The target was a rhodanese-like domain-containing protein from a Gammaproteobacteria bacterium.

Target sequence: MKYLLRNLLLIFGLIFSNHSLAEGSGKYLSPETVEGTESISLEQAKKMYAEGVTFIDVRSPRQYKKRHIAGAVHLYIKDAFTEQNLSKLGPKETALVIYCNGAHCSLSYKAAEKAVAWGYTNIKYYRDGFRAWRLDGNPLEYVMPK

Starting antibody Fv, with the heavy chain (HC) and light chain (LC) each numbered sequentially: VH: QVQLVQSGAEVKKPGSSVKVSCKASGYTFSLYLIHWVRQAPGQGLEWMGWIFAARGLIQYNEKFKGRVTITADKSTSTAYMELSSLRSEDTAVYYCARLSHRGSYWGQGTTVTVSS VL: DIQMTQSPSSLSASVGDRVTITCKASQNIFDDLAWYQQKPGKAPKSLISSASRLQSGVPSRFSGSGSGTDFTLTISSLQPEDFATYFCQQDFSVPWTFGQGTKVEIK

Predicted structure:
């Protein structure tokens, strides 16, 4: 009873504080860091993109086809994100930026862990992902049928 | 402070071409899209395309593909839009813009008048 | 191409009135909709992004709502400086397209 009433008061306070908890409706928040990788911000991702660093989109085929970071290589975590396919992008020291939709998406975290486990030494974990990239007005590409 | 300054008004004959410039200042030019948008007199806005100067990436509105060329010069922080085979319906104010969901910055507009 | 249809094309209202402008997309664009204000002789100014996200420096009397195909811009209490033309714009897919505009005149 006491813990239920305390939790209800916290919920009401958060509702009046501009719905910040409502933004986490998926309840999941991916880790801020991945061991063996560099966690990068939107601004760092933009600089690396401008320098020609390869971006890897690990999202579903539907999400990639709808729109993605322009020039991103599609390696869906459930099938195409494999050591064999990653090796086609260069040696294990190659800088690779891995992203999914944002902080509420586990796919880029899981992909980054796999790449480290395969011996990749220069993985950039871009946690803020596609949503932040799009909202900032950065280059997008579409594959949808015309 | 972000600023986009465009070249001056132009009067053109049908069949000719026009090249509008857009000089950017107050930010790292090559790291942001520059969009081109036009507005015919008394009409709505029409998106023409964008350029990402750092990598030379360009997206055109298919309506203008073949007549529009968007370019940029990183050394002068200047974007250009050239429209060829001009027609009277190309009479419009042409804007360059840096657009995002966190705000927008627009050039002052360049009036292009196409008349015989 | 995604067509954006605004209603009404124009309206006249008094200072203090509540003004509502609607925008309908020809297909689902989720919340990928922006609203712009344009005064005569000036470039457009962004008011709202992502259907409801108020831009910095825009007065709180402006609000946006909707998702999918039906969107609304509301001015809760019209002020003299709100005399302008308002455009919706979709950024769901290329080409980006704008509504035809709604001219708000003060009577």
């Amino acid at each position: 009873m006491k813990y239920l009433l305390r939790n209800l008061l916290l919920i009401f306070g958060l509702i009046f504080s501009n719905h910040s908890l409502a933004e986490g409706s998926g309840k999941y928040l991916s880790p801020e860091t991945v061991e063996g990788t560099e966690s990068i911000s939107l601004e760092q991702a933009k600089k690396m993109y401008a320098e020609g660093v390869t971006f890897i989109d690990v999202r579903s085929p539907r999400q990639y086809k709808k729109r993605h970071i322009a020039g991103a290589v599609h390696l869906y975590i459930k099938d195409a994100f494999t050591e064999q396919n990653l090796s086609k992008l260069g040696p294990k020291e190659t800088a690779l930026v891995i992203y999914c939709n944002g902080a509420h998406c586990s796919l880029s975290y899981k992909a980054a862990e796999k790449a480290v486990a395969w011996g990749y030494t220069n993985i950039k974990y871009y946690r803020d992902g596609f949503r932040a990239w799009r909202l900032d007005g950065n280059p997008l590409e579409y594959v949808m049928p015309k | 402070q972000v600023q986009l300054v465009q070249s001056g008004a132009e009067v053109k004959k049908p069949g000719s071409s026009v090249k509008v410039s857009c000089k950017a200042s107050g930010y790292t030019f090559s790291l942001y899209l520059i969009h081109w948008v036009r507005q015919a007199p008394g009409q709505g806005l029409e998106w023409m395309g964008w350029i990402f100067a750092a990598r030379g990436l360009i997206q055109y509105n298919e309506k203008f593909k073949g007549r529009v060329t968007i370019t940029a010069d990183k050394s002068t922080s200047t974007a250009y839009m050239e429209l060829s085979s001009l027609r009277s319906e190309d009479t419009a104010v042409y804007y360059c813009a840096r657009l995002s969901h966190r705000g927008s910055y627009w050039g002052q507009g360049t009036t292009v008048t196409v008349s015989s | 191409d995604i067509q954006m249809t605004q209603s009404p094309s124009s309206l006249s209202a008094s200072v203090g009135d509540r003004v509502t402008i609607t925008c309908k997309a020809s297909q689902n664009i989720f919340d990928d909709l922006a609203w712009y204000q344009q005064k005569p002789g000036k470039a457009p100014k962004s008011l709202i992004s992502s259907a409801s996200r108020l831009q910095s420096g825009v007065p709180s009397r402006f609000s946006g709502s909707g998702s999918g195909t039906d969107f609304t811009l509301t001015i809760s209490s019209l002020q003299p400086e709100d005399f302008a033309t308002y455009f919706c714009q979709q950024d769901f897919s290329v080409p980006w397209t704008f509504g035809q505009g709604t001219k708000v005149e003060i009577k």

All structures and outcomes here were computed predictions, and none was checked by experiment.

## Mutant 1: HC H101S, LC D91S

In the starting design, HC H101 lay against target L135 and shared a backbone hydrogen bond with it, while LC D91 formed a salt bridge with target R134. Changing both to serine was predicted to weaken binding, so the start remained the baseline. HC S101 kept its hold on target L135, but LC S91 lost the salt bridge. Either the missing charge or the missing histidine ring could have been responsible.

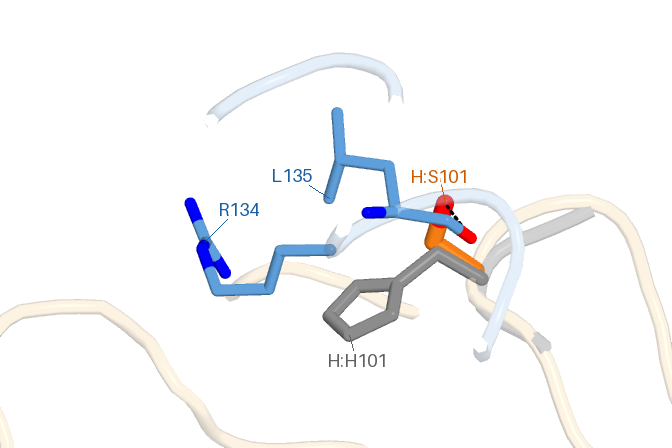
HC H101S beside target R134 and L135, with the old side chain gray, the new one orange and target residues blue. Only one of the repeated predictions is pictured each time, with dashes for its possible hydrogen bonds; the description keeps to bonds found in a majority of the models.

## Mutant 2: HC A54V

HC A54 rested against target A50. With valine in its place, the mutant scored below the baseline. The valine touched the same alanine and found no other partner, suggesting that a branched side chain added bulk this spot could not use.

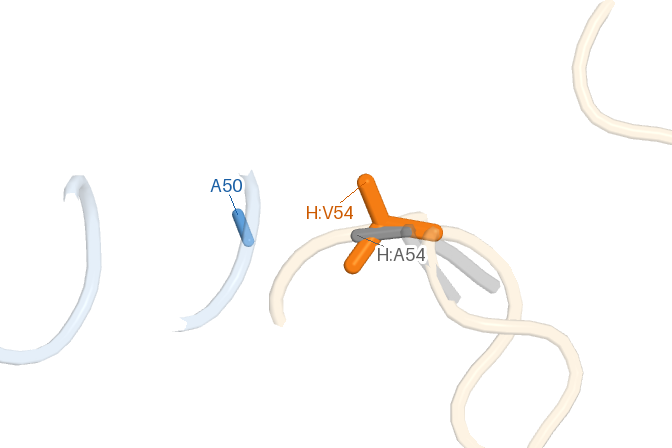
HC A54V next to target A50.

## Mutant 3: HC A54I, LC D32Y

Isoleucine replaced HC A54 beside target A50, and tyrosine replaced LC D32, which had formed salt bridges with target R67 and R134. The pair was predicted to destabilize the complex severely and was dropped. HC I54 still met target A50, while LC Y32 leaned on target R134 without either salt bridge. A large neutral ring probably suited the arginines poorly, though the extra bulk at HC 54 may also have hurt.

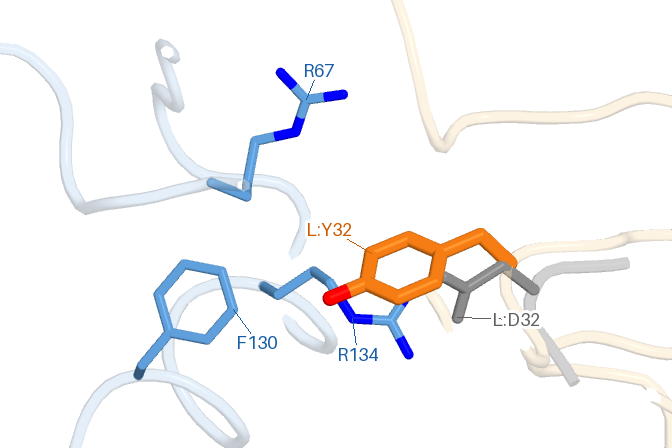
LC D32Y with target R67, F130 and R134.

## Mutant 4: HC L33Y, LC S93F

Aromatic rings replaced HC L33, which covered target G137, N138 and P139, and LC S93, which only grazed target Y142. The mutant scored level with the baseline and was not kept. LC F93 now reached target Y142 and M144, but HC Y33 gave up target G137. HC W50 also lost target P139, and LC D91 lost its salt bridge, so gains and losses may have cancelled.

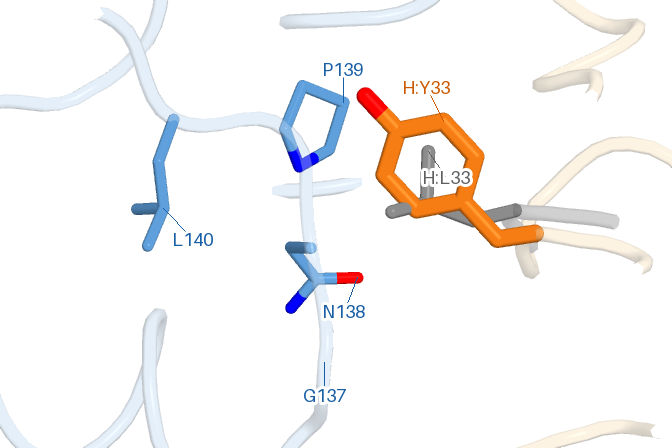
HC L33Y along target G137, N138, P139 and L140.

## Mutant 5: HC F52Y

The ring of HC F52 sat against target Y49 and P139. Adding a hydroxyl to make tyrosine was predicted to strengthen binding, and this mutant became the baseline. HC Y52 retained both partners and also reached target A50. The likely benefit was a slightly longer side chain that preserved the fit of an aromatic face against the target's tyrosine and proline rings.

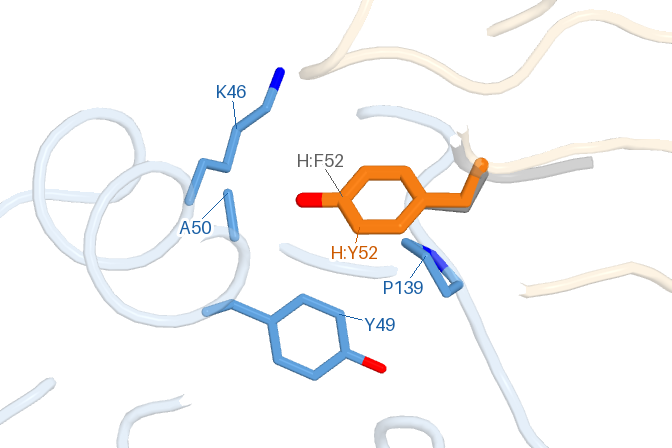
HC F52Y among target K46, Y49, A50 and P139.

## Mutant 6: HC L57M

HC L57, another neighbor of target Y49, became methionine. Predicted binding was essentially unchanged, and leucine stayed. Methionine made the same contact, suggesting that either medium-sized hydrophobic side chain could cover this part of the tyrosine.

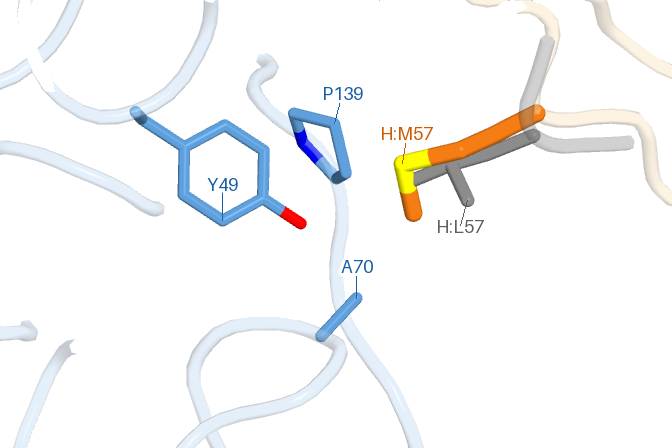
HC L57M near target Y49, A70 and P139.

## Mutant 7: HC L99F, LC D32S

HC L99 only brushed target D136 and G137, whereas LC D32 paired with target R67 and R134. Substituting phenylalanine and serine, respectively, left the score about where it was, and neither was carried forward.

HC F99 remained peripheral. LC S32 hydrogen-bonded to target R67, and although the salt bridges from LC 32 and LC D91 disappeared, LC F92 and S93 gained contacts with target R67 and Y142. A small polar residue apparently could stand in for the aspartate, at least in this combination.

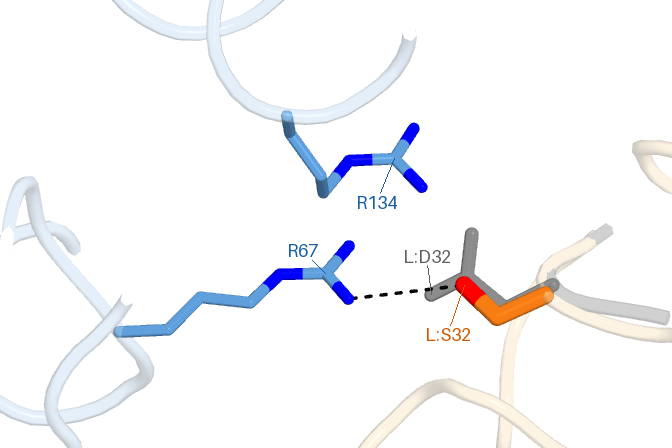
LC D32S facing target R67 and R134.

## Mutant 8: HC L33V, LC V94P

HC L33, on the target's G137–P139 loop, was shortened to valine, and LC V94, against target Y142, became proline. Together they were predicted to stabilize the complex, and both entered the baseline.

HC V33 kept target N138 and P139, and LC P94 kept target Y142. Nearby, HC L57 gained target P139 and LC W96 gained target Y142. A smaller side chain or a stiffer loop may have helped these neighbors settle, but neither substitution was tested alone.

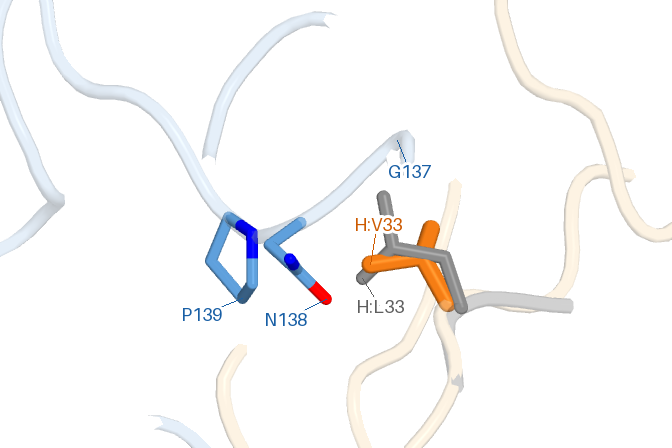
HC L33V against target G137, N138 and P139.

## Mutant 9: HC R55H, HC L57A

HC R55 lay along target Y49 and A50 and hydrogen-bonded to the backbone of Y49, while HC L57 spanned target Y49 and P139. With histidine and alanine in their places, the mutant scored below the baseline. HC H55 bonded to the backbones of target Y49 and A50, but HC A57 made no lasting contact. Lost hydrophobic coverage was a plausible cause, although a cost from the histidine could not be excluded.

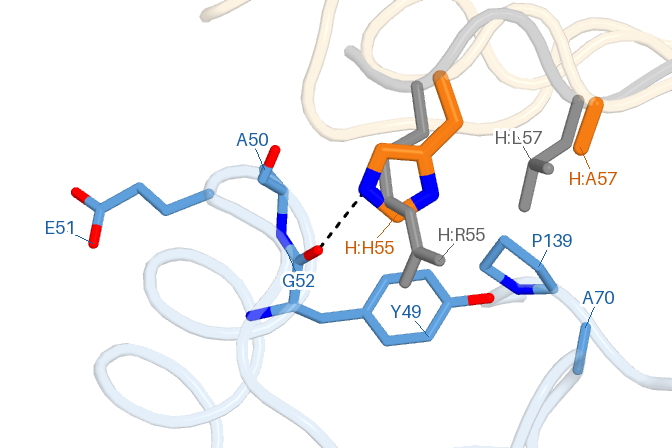
HC R55H and L57A around target Y49, A50, G52 and P139.

## Mutant 10: HC Y52D, LC D32S

Aspartate replaced HC Y52, the ring against target Y49 and P139, and serine again replaced LC D32, the partner of target R67 and R134. This combination scored far below the baseline. The antibody could not be placed reliably on the target, so there were no new contacts to interpret. Since LC D32S had been tolerated in mutant 7, suspicion fell on HC Y52D, which put a short, charged group where a ring had covered a largely nonpolar surface.

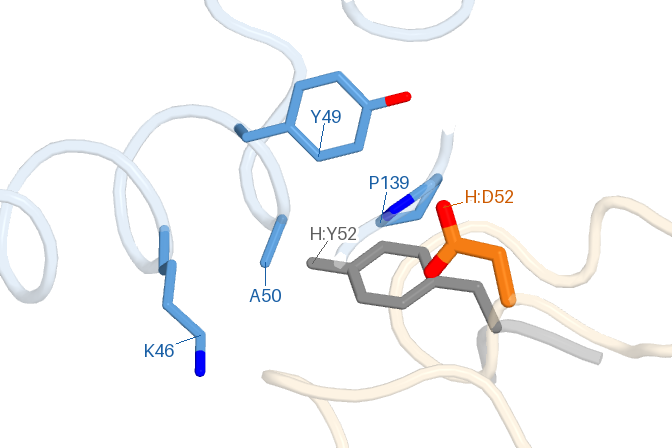
HC Y52D laid onto the earlier design's pose, with target K46, Y49, A50 and P139.

## Mutant 11: LC P95A

LC P95 had no persistent contact with the target. Alanine there made no appreciable difference to predicted binding, and the baseline kept its proline. LC A95 also stayed clear of the target, while neighboring LC W96 lost its contact with target Y142, which therefore seemed dispensable.

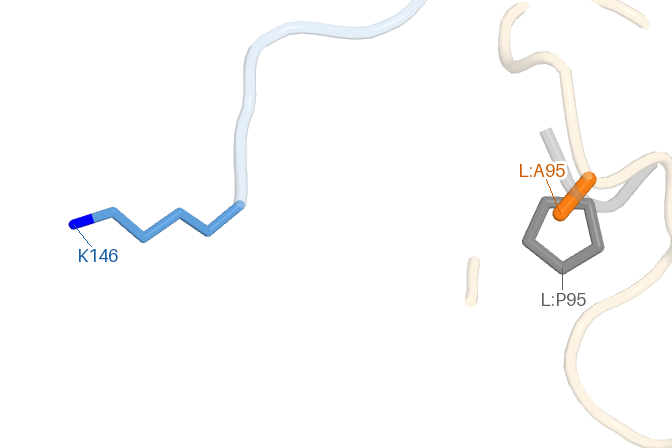
LC P95A shown with target K146.

## Mutant 12: HC V33Q, HC L99N, LC P94D

Polar side chains replaced HC V33 on target N138 and P139, HC L99 at the fringe of target D136 and G137, and LC P94 on target Y142. The mutant was predicted to weaken binding sharply and was discarded.

HC Q33 and LC D94 kept their predecessors' partners, HC N99 skimmed target G137, and LC W96 lost target Y142. These small shifts did not explain so large a drop. One possibility was the cost of stripping water from polar groups without giving them new hydrogen bonds.

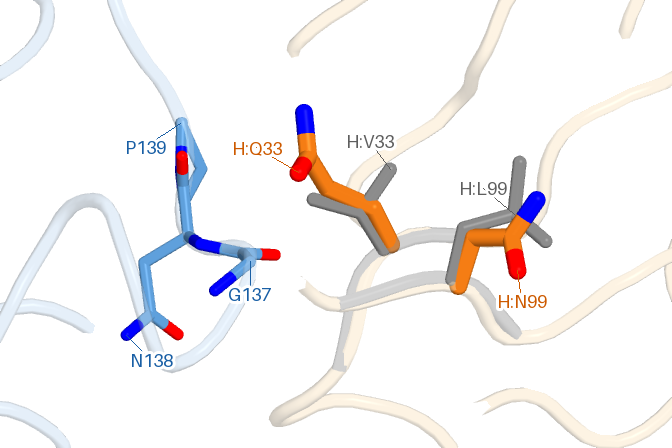
HC V33Q and L99N beside target G137, N138 and P139.

## Mutant 13: HC S100D

HC S100 sat against target D136. Changing it to aspartate was predicted to destabilize the complex, so serine stayed. HC D100 still touched target D136, bringing negative charges close together. Their repulsion probably outweighed the contacts gained elsewhere, between HC Y32 and target K46 and between HC H101 and target R134.

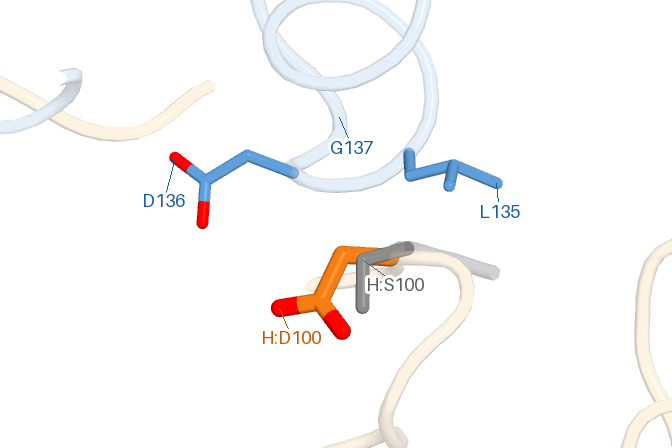
HC S100D with target L135, D136 and G137.

## Mutant 14: HC A54G, HC R102Y, LC F92Y

HC A54, beside target A50, became glycine. Tyrosines replaced HC R102, which scarcely reached target L135, and LC F92, which rested on target K66. The mutant scored above the baseline and took its place.

HC Y102 lay against target L135 and D136, LC Y92 kept target K66, and HC G54 all but let go of target A50. HC L31 picked up target K46 and K47, and HC R55 shifted from target A50 to G52. The new ring at HC 102 and the room left by glycine were both plausible contributors, but the three substitutions could not be separated.

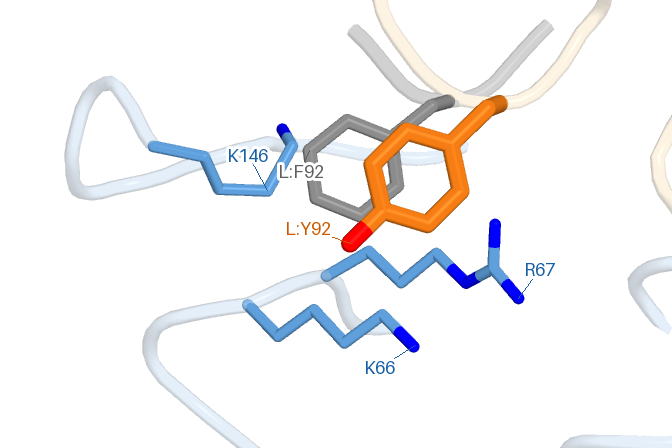
LC F92Y near target K66, R67 and K146.

## Mutant 15: HC G54W, LC D32F

Tryptophan replaced HC G54, which was just within reach of target A50, and phenylalanine replaced LC D32, still paired with target R67 and R134. The mutant scored far below the baseline.

HC W54 touched target A50 and hydrogen-bonded to its backbone, but HC L31 lost target K46 and K47, and HC R55 lost its bond to target Y49. LC F32 rested on target R134 with no salt bridges. As in mutant 3, bulk at HC 54 and a ring facing the arginines came together, and either could have done the damage.

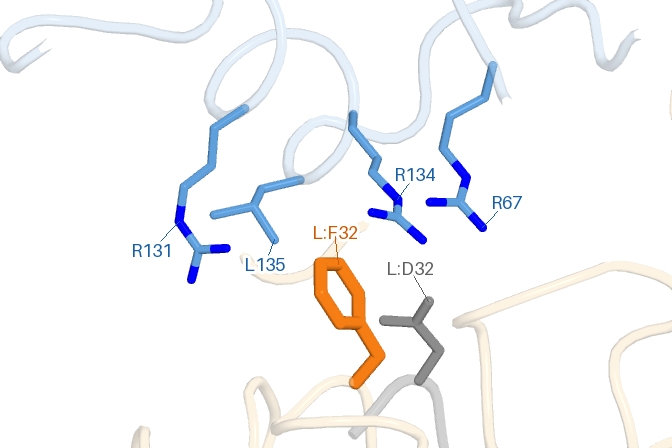
LC D32F among target R67, R131, R134 and L135.

## The final design

Mutant 14 was the best overall and scored far above the start, with a confidently predicted interface. It carried HC L33V, F52Y, A54G and R102Y, plus LC F92Y and V94P.

Final sequence: VH: QVQLVQSGAEVKKPGSSVKVSCKASGYTFSLYVIHWVRQAPGQGLEWMGWIYAGRGLIQYNEKFKGRVTITADKSTSTAYMELSSLRSEDTAVYYCARLSHYGSYWGQGTTVTVSS VL: DIQMTQSPSSLSASVGDRVTITCKASQNIFDDLAWYQQKPGKAPKSLISSASRLQSGVPSRFSGSGSGTDFTLTISSLQPEDFATYFCQQDYSPPWTFGQGTKVEIK

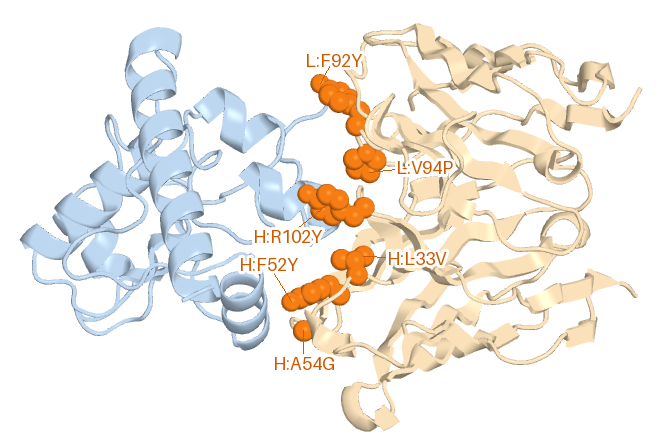
The whole final complex, with the target pale blue, the binder pale orange and side chains that differ from the start as orange spheres.

## What this target wanted

The predictions favored hydrophobic coverage of target Y49 and P139. Tyrosine at HC 52 was the only substitution to help when tested alone, and it was surrounded by HC V33, W50 and L57, where methionine also served. HC R55 hydrogen-bonded to the adjoining target backbone, and HC L31 met target K46 and K47.

Around target R134–D136, the favored design placed HC H101, aromatic HC Y102 and small, neutral HC S100. LC D32 paired with target R67 and R134, though serine was tolerated in one combination. LC Y92 and P94 covered target K66 and Y142.

The predictions argued most directly against an acid at HC 100 and valine at HC 54, where every mutant with something larger than alanine lost ground. Combined substitutions also suggested avoiding aromatic rings at LC 32, aspartate at HC 52, alanine at HC 57, and simultaneous polar replacements at HC 33, HC 99 and LC 94.